A loop tryptophan marks the site considered here on the DUF192 domain-containing protein from Negativicutes, and the framework of a designed antibody Fv rests against it. All structures and binding outcomes described below are computed rather than measured.

Target sequence: MRKIYLSLQDSAADNLLEISVADTFLSRLKGLLGTAELAENQGLLLCNCNSVHMIGMRYALDIVYLDKNGVILKIIENLKPWQTSYCWSAKDTLEVKSGTIQRLHWKVGDQLRQNK

Starting design: VH: EVQLVESGGGLVQPGGSLRLSCAASGFTFSRYLMNWVRQAPGKGLEWVGEIEIVANKYTTHYAESVKGRFTISRDDSKNSLYLQMNSLKTEDTAVYYCARLSDYSTSGNDDDYGKAPWGQGTTVTVSS VL: DIVMTQTPLSLSVTPGQPASISCKSSQSYQNPRSAIVVNWVLQKPGQSPQRLIYENSNRASGVPDRFSGSGSGTDFTLKISRVEAEDVGVYYCMQGKNGITFGQGTKLEIK

Structure prediction before any mutation:
Amino acid sequence: MRKIYLSLQDSAADNLLEISVADTFLSRLKGLLGTAELAENQGLLLCNCNSVHMIGMRYALDIVYLDKNGVILKIIENLKPWQTSYCWSAKDTLEVKSGTIQRLHWKVGDQLRQNK
Amino acid sequence: EVQLVESGGGLVQPGGSLRLSCAASGFTFSRYLMNWVRQAPGKGLEWVGEIEIVANKYTTHYAESVKGRFTISRDDSKNSLYLQMNSLKTEDTAVYYCARLSDYSTSGNDDDYGKAPWGQGTTVTVSS
Amino acid sequence: DIVMTQTPLSLSVTPGQPASISCKSSQSYQNPRSAIVVNWVLQKPGQSPQRLIYENSNRASGVPDRFSGSGSGTDFTLKISRVEAEDVGVYYCMQGKNGITFGQGTKLEIK
């Protein structure tokens, strides 16, 4: 899967997250299944996704729902295996290590941007 | 013990207003998205709407049949959920339940699997 | 809007016999992480609804193992391996992917 680097729009570049992009059927199907837990600054972006289920997962994740501009619409901290969530208007879903939202102080209305 | 208790139901004329309350106990109310669900006499369950937690800006969503007429609010300091119903119609006649339909929580060691409380319901009758 | 269609709408079952309830969604989603996931709810006579099954196949706390759920895509099933008198009531399937939608309900009675 290709990688992108995300941070809050107005934050220092030293808080970058390395995000794998799941934008194909196979990459979305695979997701994080069978993988080791994410490292502190790693995540997965599920493109064209407004809901997630944790069926088959072995660890919890923080879930961030984004609009087309990377604005945070809804957050779910510590979504556990065998749980689900959704966001009616979301364009994409970002999955990060459980605790990341609290550590980086992300809130609804914040904007994530891709860095180069 | 996890408990949800609705109140405020009654008889009201078409075009009238009514405010329902739901008191929560036995769980950390502020951590959960909350729902209203209704059941007309002899009919099935119909979702009315939802309200998010503070971290998600208390965002609300409504079924199309009630949008613009009903308003959901919550007071986390009182463990209370509310439904303000305006411009009531006879088809709004139902038992109204408050419910926690989502399993997710934003914190804690609490295992919320299998805990999805519904209240006992409060009856609203809209009749001339 | 996702419509959930239950069949049958009514069941009459001899005690000790199995029962099966089907729930079909009006839509299927191509994103496998965003597939429809179904909960099952029972409303016993004179009582409030209570959850039986969550996320297609997981039994809620206190639900006997004679209840099982299965399905994926657009087709979901609740099975009761041996119906008991306490199982009477109305069974609803429920989805929560894009708002919450209930099936019409299936009334289970004892012959």

Numbering runs sequentially along each chain. Binder residues carry the prefix VH or VL, and unprefixed residues, such as that tryptophan, W88, belong to the target. Each trial modifies the incumbent, the best design so far, which is initially the starting design.

Trial 1 combines VH A55R with VL N31H. The alanine, in CDR-H2, grazes I75 and V108, and the asparagine, in CDR-L1, rests against R28. For this variant, the predicted binding affinity declines sharply. No reliable pose emerges, so contacts cannot show which substitution is responsible.

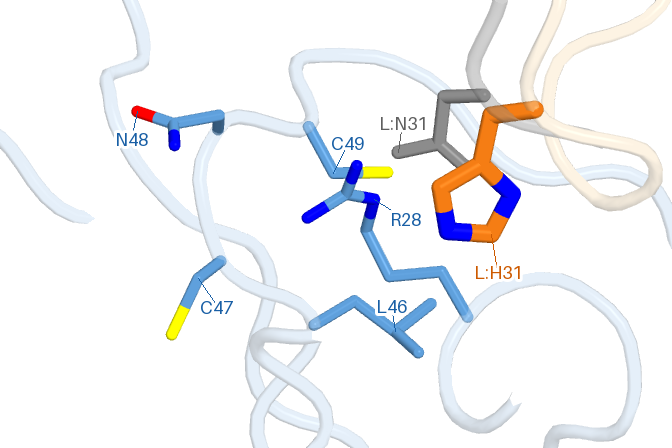
VL N31H is shown near R28, L46 and C49, with the old side chain gray, the new one orange and target residues blue. Only one of the repeated predictions is pictured each time, with dashes for its possible hydrogen bonds; the text goes by what most predictions agree on, which may be fewer bonds.

Trial 2 makes VH N56G and VL N31Y/S34T. VH N56 lies against K74 and hydrogen-bonds to the I75 backbone, VL N31 touches R28, and VL S34 hydrogen-bonds to the side chain and backbone of S51. With these substitutions, the modelled affinity for the target falls steeply. The complex cannot be placed with confidence, though added bulk in CDR-L1 is one possible cause.

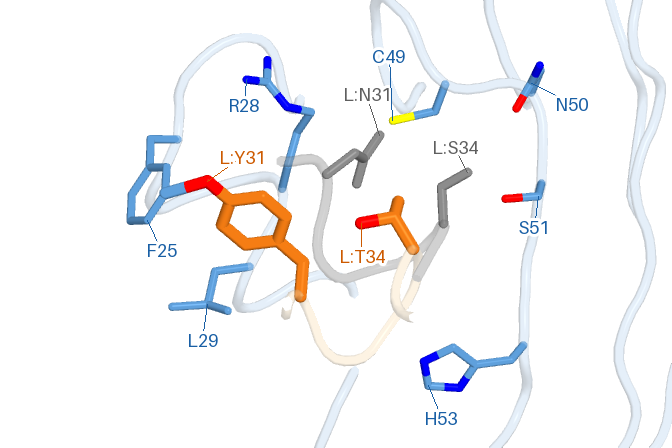
VL N31Y/S34T is shown with R28, S51 and H53.

Trial 3, VL N31Y/S34G, alters only the CDR-L1 residues facing R28 and S51. The variant's predicted engagement with the target likely fades greatly. There is again no dependable pose, but the tyrosine may fit poorly, and glycine lacks the hydroxyl that serine offers S51.

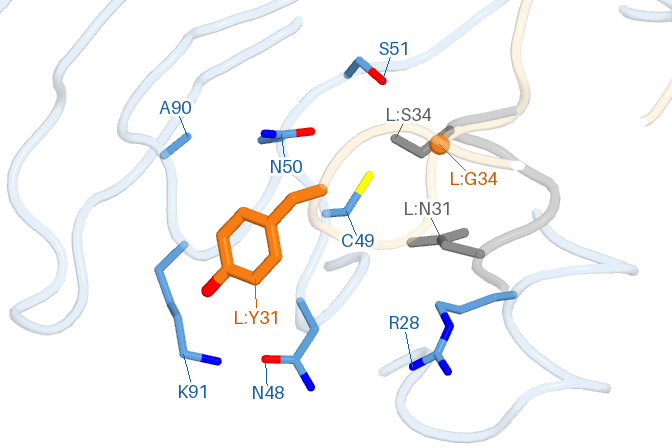
VL N31Y/S34G is laid onto the earlier pose beside R28, N50 and S51.

Trial 4 joins VH N56L to VL P32E/G96M. The asparagine contacts K74 and I75, and the CDR-L3 glycine brushes Y86. The proline sits against F25, R28 and L29, with its backbone hydrogen-bonded to H53. For this variant, the computed affinity declines severely. No credible pose results, although replacing a rigid, nonpolar ring with a flexible acid could unsettle CDR-L1.

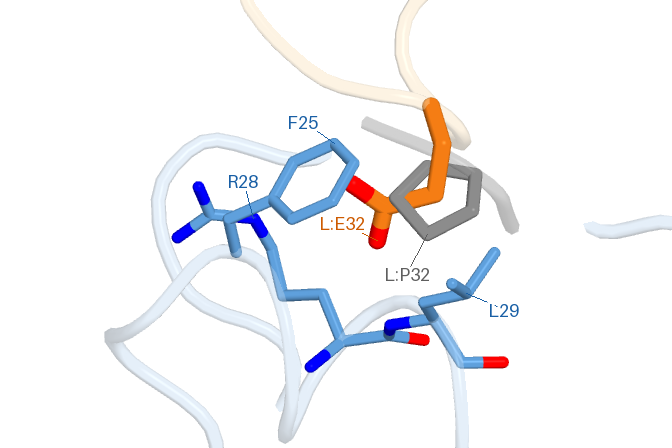
VL P32E is shown with F25, R28 and L29.

Trial 5 introduces VH Y104R and VL N98R. The CDR-H3 tyrosine hydrogen-bonds to K74 and covers I76, L79 and S85, whereas the asparagine only skims W88. With both arginines, the predicted affinity falls far below the incumbent's. The pose is unresolved, but a cation plausibly suits neither the hydrophobic patch nor the neighbouring lysine.

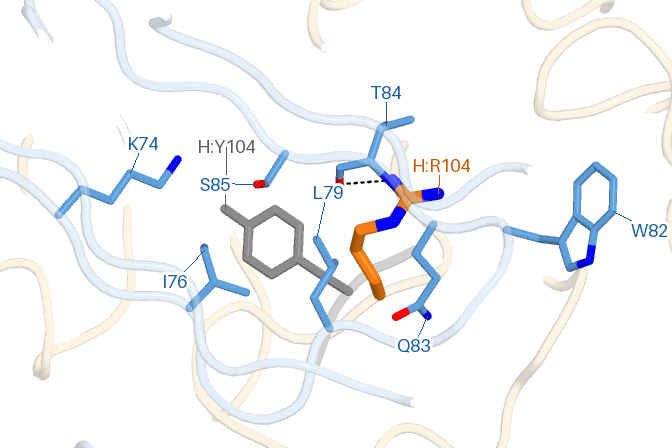
VH Y104R is shown among K74, I76, L79 and S85.

Trial 6 makes VH N56G and VL P32S/S34T, changing the asparagine at K74 and I75, the proline at F25, R28 and L29, and the serine at S51. The variant's modelled engagement likely fades markedly. Without a trustworthy pose the cause stays open, though serine would loosen the loop and threonine might crowd S51.

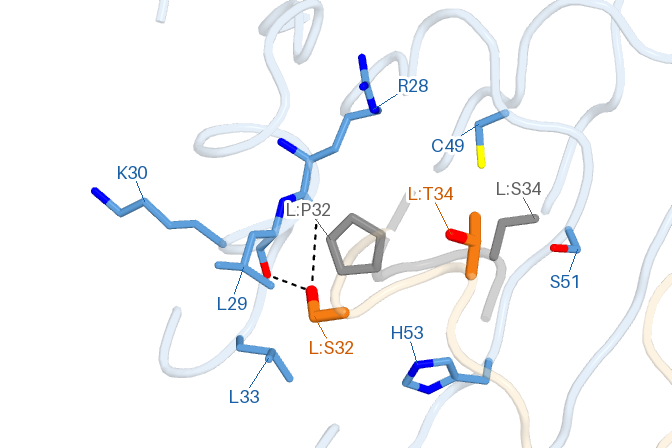
VL P32S/S34T is shown with R28, L29, S51 and H53.

Trial 7 combines VH S105T with VL N31H/G96M. The serine scarcely reaches E77, the asparagine rests on R28, and the glycine brushes Y86. For this variant, the predicted affinity improves greatly, and it becomes the incumbent, carrying all three substitutions forward.

VL M96 now lies against Y86 and makes a backbone hydrogen bond to W88, which VH E50 also comes to touch. VL H31 reaches L46 and C49 as well as R28, while VH T105 remains peripheral. Some contacts lapse, including that of VL P32 with F25. Methionine plausibly fills space beside the aromatic ring of Y86, but no substitution is isolated here. The result also suggests that the losses in trials 1 and 4 involve the substitutions accompanying the histidine and methionine.

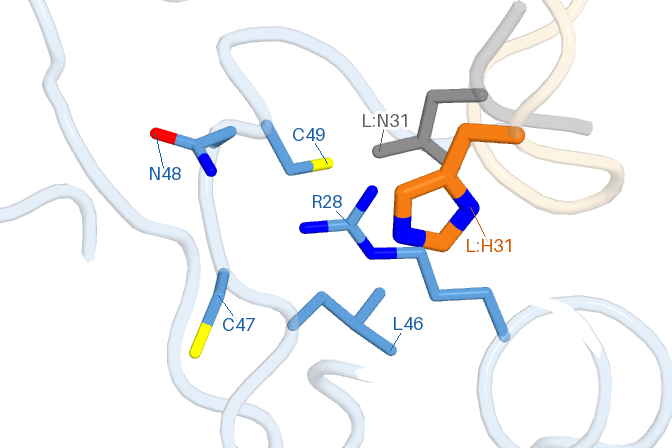
VL N31H is shown with R28, L46 and C49.

Trial 8 is VL P32E/S34H/A35S. The proline contacts R28, L29 and H53, the serine bonds to S51, and the alanine grazes H53. With these substitutions, the computed affinity falls. VL H34 preserves the bonding to S51 and VL S35 gains a hydrogen bond to H53, yet VL E32 loses R28, VL H31 loses L46 and VL R33 loses V52. The new contacts apparently do not repay the disturbed packing along the loop.

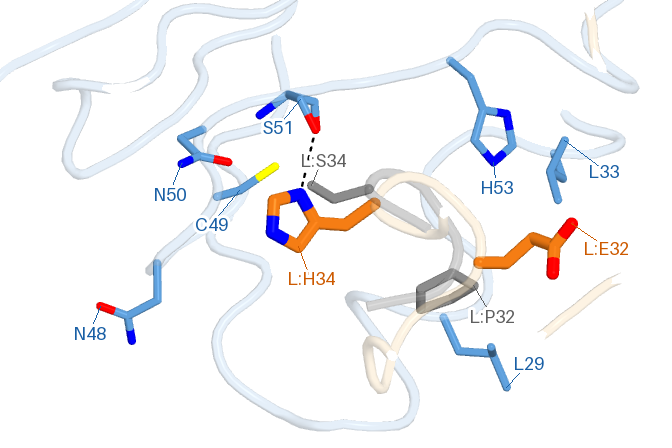
VL P32E/S34H is shown with L29, C49, S51 and H53.

Trial 9 makes VH E52S and VL N58Y/G99E. The glutamate forms a salt bridge with K74, the CDR-L2 asparagine lies on W82, and the glycine lightly touches W88. The variant's predicted engagement likely fades drastically. No pose is well defined. Losing the charge that pairs with K74 is a reasonable explanation, though either larger VL side chain could contribute.

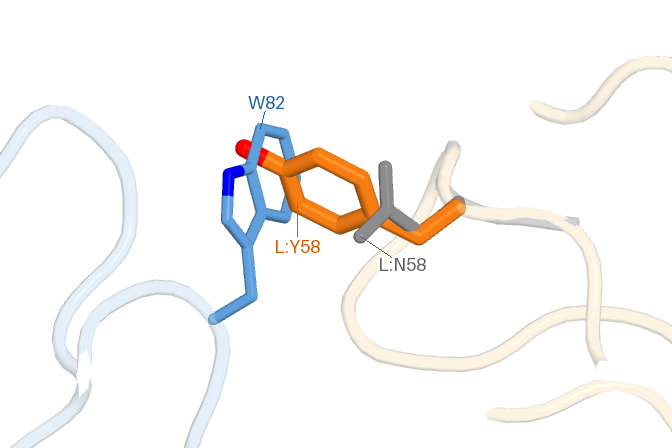
VL N58Y is laid onto the earlier pose beside W82.

Trial 10 brings together VH D111F and VL S34M/Y54G. The aspartate rests against K80, the serine bonds to S51, and the framework tyrosine skims W82. For this variant, the modelled affinity declines. VH F111 merely grazes Q83, VL G54 has no stable contact, and VL M34 touches C49 without bonding to S51. Exchanging polar partners of K80 and S51 for hydrophobic side chains probably accounts for some of the loss.

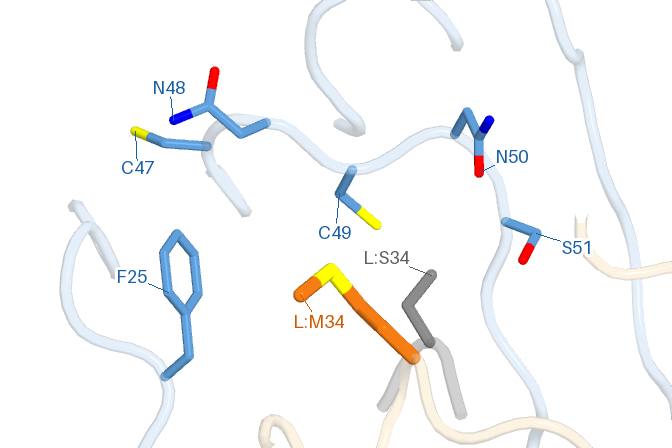
VL S34M is shown with C49, N50 and S51.

Trial 11 pairs VH T105I with the reversion VL H31N. The threonine brushes I76 and E77, and the histidine contacts R28, L46 and C49. With this pair, the predicted affinity stays about where it was, and the incumbent is retained. The isoleucine is equally peripheral, the asparagine keeps only R28, and VL R33 takes up L46. The histidine thus seems dispensable, which points indirectly to VL M96 in trial 7, although a branched residue at VH 105 may also help.

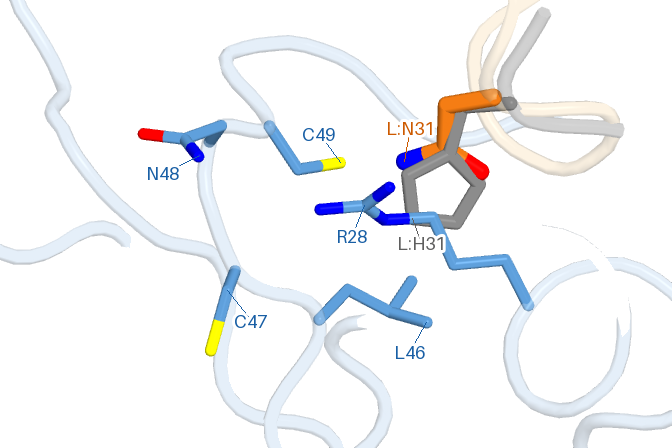
VL H31N is shown with R28, L46 and C49.

Trial 12 makes VH D103L and VL N58M. In the incumbent, the aspartate hardly touches Q83 and the asparagine lies on W82. The variant's computed engagement likely remains steady, and neither substitution is kept. VH L103 hydrogen-bonds to Q83 through its backbone, and VL M58 still meets W82, so neither contact appears to need the original polar side chain.

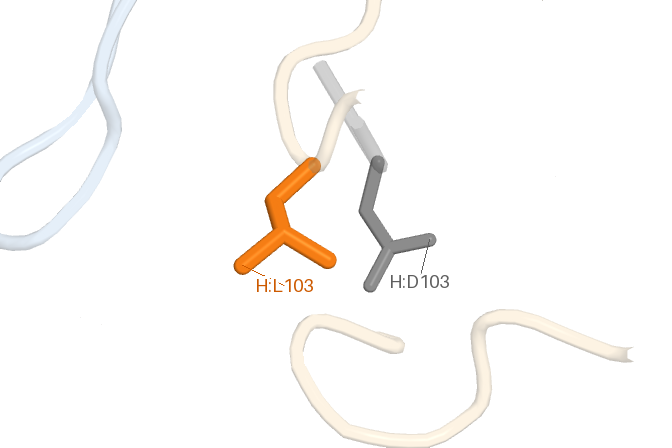
VH D103L is shown with no target residue close enough to draw.

Trial 13 combines VH T105H/T106W with VL E55Y. VH T105 grazes I76 and E77, while VH T106 touches I76 and pairs backbone to backbone with E77. VL E55 fits against I55, W82 and Q83 and hydrogen-bonds to T84. For this variant, the predicted affinity declines sharply. No reliable pose is available, but the aromatic rings may be too large for these close approaches.

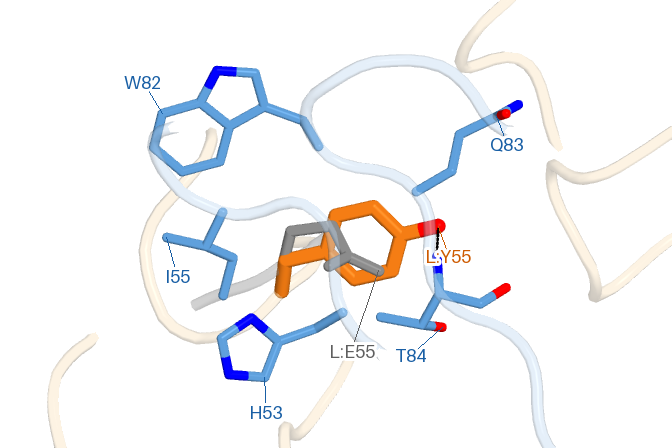
VL E55Y is shown among I55, W82, Q83 and T84.

Trial 14 makes VH N56G and VL N58H, replacing the asparagine at K74 and I75 and the one at W82. With these substitutions, the modelled affinity rises, and both pass into the new incumbent. VL H58 stays on W82, whereas VH G56 has no persistent contact. Nearby, VH V54 takes over packing against K74 from VH E52, and VH A55 replaces VH K57 at V108. VH L33 gains Y86, and VH T106 loses I76.

Glycine may let CDR-H2 resettle, and an imidazole ring may suit the indole of W82, but the effects cannot be separated. The same glycine appears in trials 2 and 6, which shifts suspicion there towards the CDR-L1 substitutions.

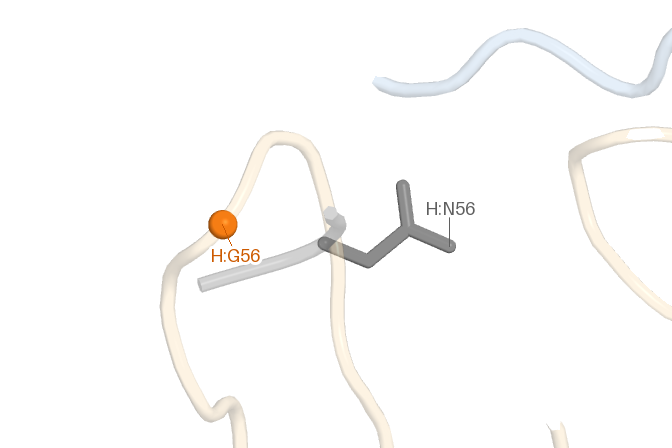
VH N56G is shown with the old binder laid onto the new pose and no target residue close enough to draw.

Trial 15 joins VH A55R/Y113V to the reversion VL H58N. The alanine sits on V108, the tyrosine on K80 and Q83, and the histidine on W82. The variant's predicted engagement likely fades greatly. VH R55 gains a salt bridge to D67 and backbone pairing with L73, and VL N58 keeps W82. However, VH V113 no longer reaches K80, and VH D110 loses its salt bridge to K80 and its hydrogen bond to Q83. The loosened hold of CDR-H3 may outweigh the gains, or the arginine, also present in trial 1, may itself displace the binder.

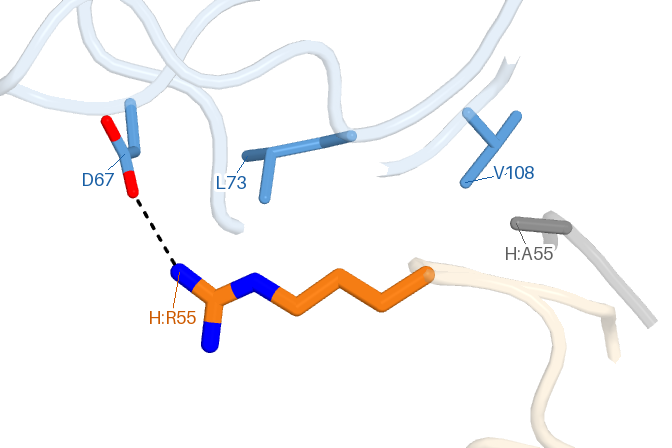
VH A55R is shown with D67, L73 and V108, the old binder laid onto the new pose.

Trial 16 introduces VH S102I and VL K97I. The serine brushes Y86, while the CDR-L3 lysine hydrogen-bonds to N50 and S51 and, through its backbone, to W88. For this variant, the computed affinity declines steeply. VH I102 lies against Y86, and VL I97 meets T84 and S51, bonding to the latter through its backbone. The bonds to N50 and W88 disappear, as do CDR-H2 packing contacts with K74 and V108. Nonpolar bulk seems a poor replacement for the lysine's polar network, though either isoleucine could shift the pose.

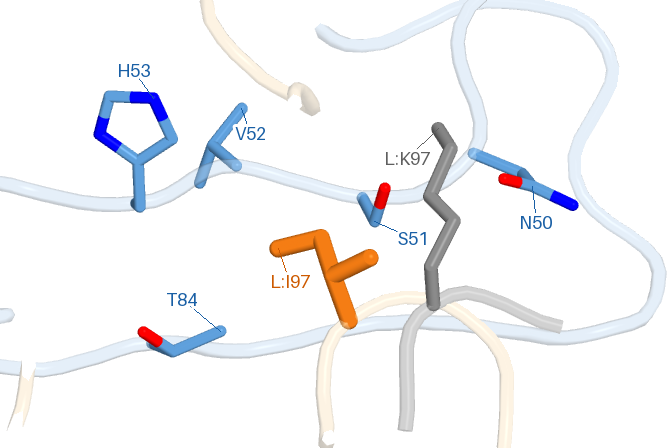
VL K97I is shown with N50, S51 and T84.

The best design overall is that of trial 14, which carries VH N56G/S105T and VL N31H/N58H/G96M and is predicted to bind far better than the start.

Final design: VH: EVQLVESGGGLVQPGGSLRLSCAASGFTFSRYLMNWVRQAPGKGLEWVGEIEIVAGKYTTHYAESVKGRFTISRDDSKNSLYLQMNSLKTEDTAVYYCARLSDYTTSGNDDDYGKAPWGQGTTVTVSS VL: DIVMTQTPLSLSVTPGQPASISCKSSQSYQHPRSAIVVNWVLQKPGQSPQRLIYENSHRASGVPDRFSGSGSGTDFTLKISRVEAEDVGVYYCMQMKNGITFGQGTKLEIK

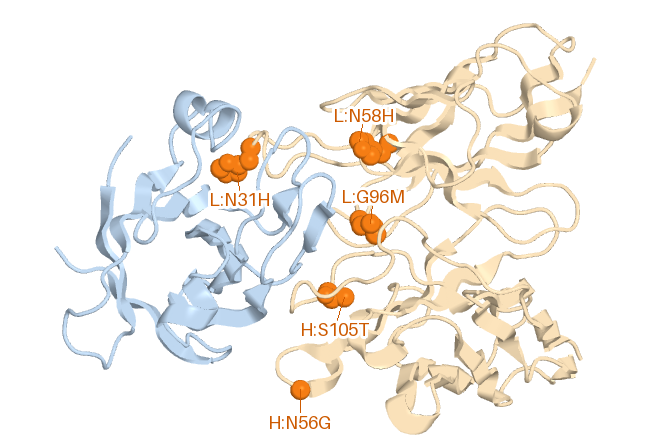
The whole final complex is shown with the target pale blue, the binder pale orange and the side chains that differ from the start as orange spheres.

The predictions favor a binder that covers the target's aromatic residues while preserving the polar contacts around them. VL M96, VH L33 and VH E50 meet Y86, and VH W47, VH H61 and VL I100 surround W88. W82 is met by glutamate at VL 55 and histidine at VL 58, where asparagine and methionine also fit. The target's lysines appear to want an acid together with a tyrosine: VH E52 and VH Y104 at K74, and VH D110 and VH Y113 at K80. Along N50 to H53, the favored residues are proline at VL 32, serine at VL 34 and lysine at VL 97, with the unvaried VL R33 pairing with the H53 backbone and forming a salt bridge to E95.

Small residues are favored at VH 55 and VH 56. The predictions argue against trading hydrogen-bonding or charged side chains for hydrophobic ones at S51 and K80, replacing the CDR-H3 tyrosines, or placing large aromatics at VL 31, VL 55 and VH 106. Because every trial changes several residues at once, each of these preferences remains an inference.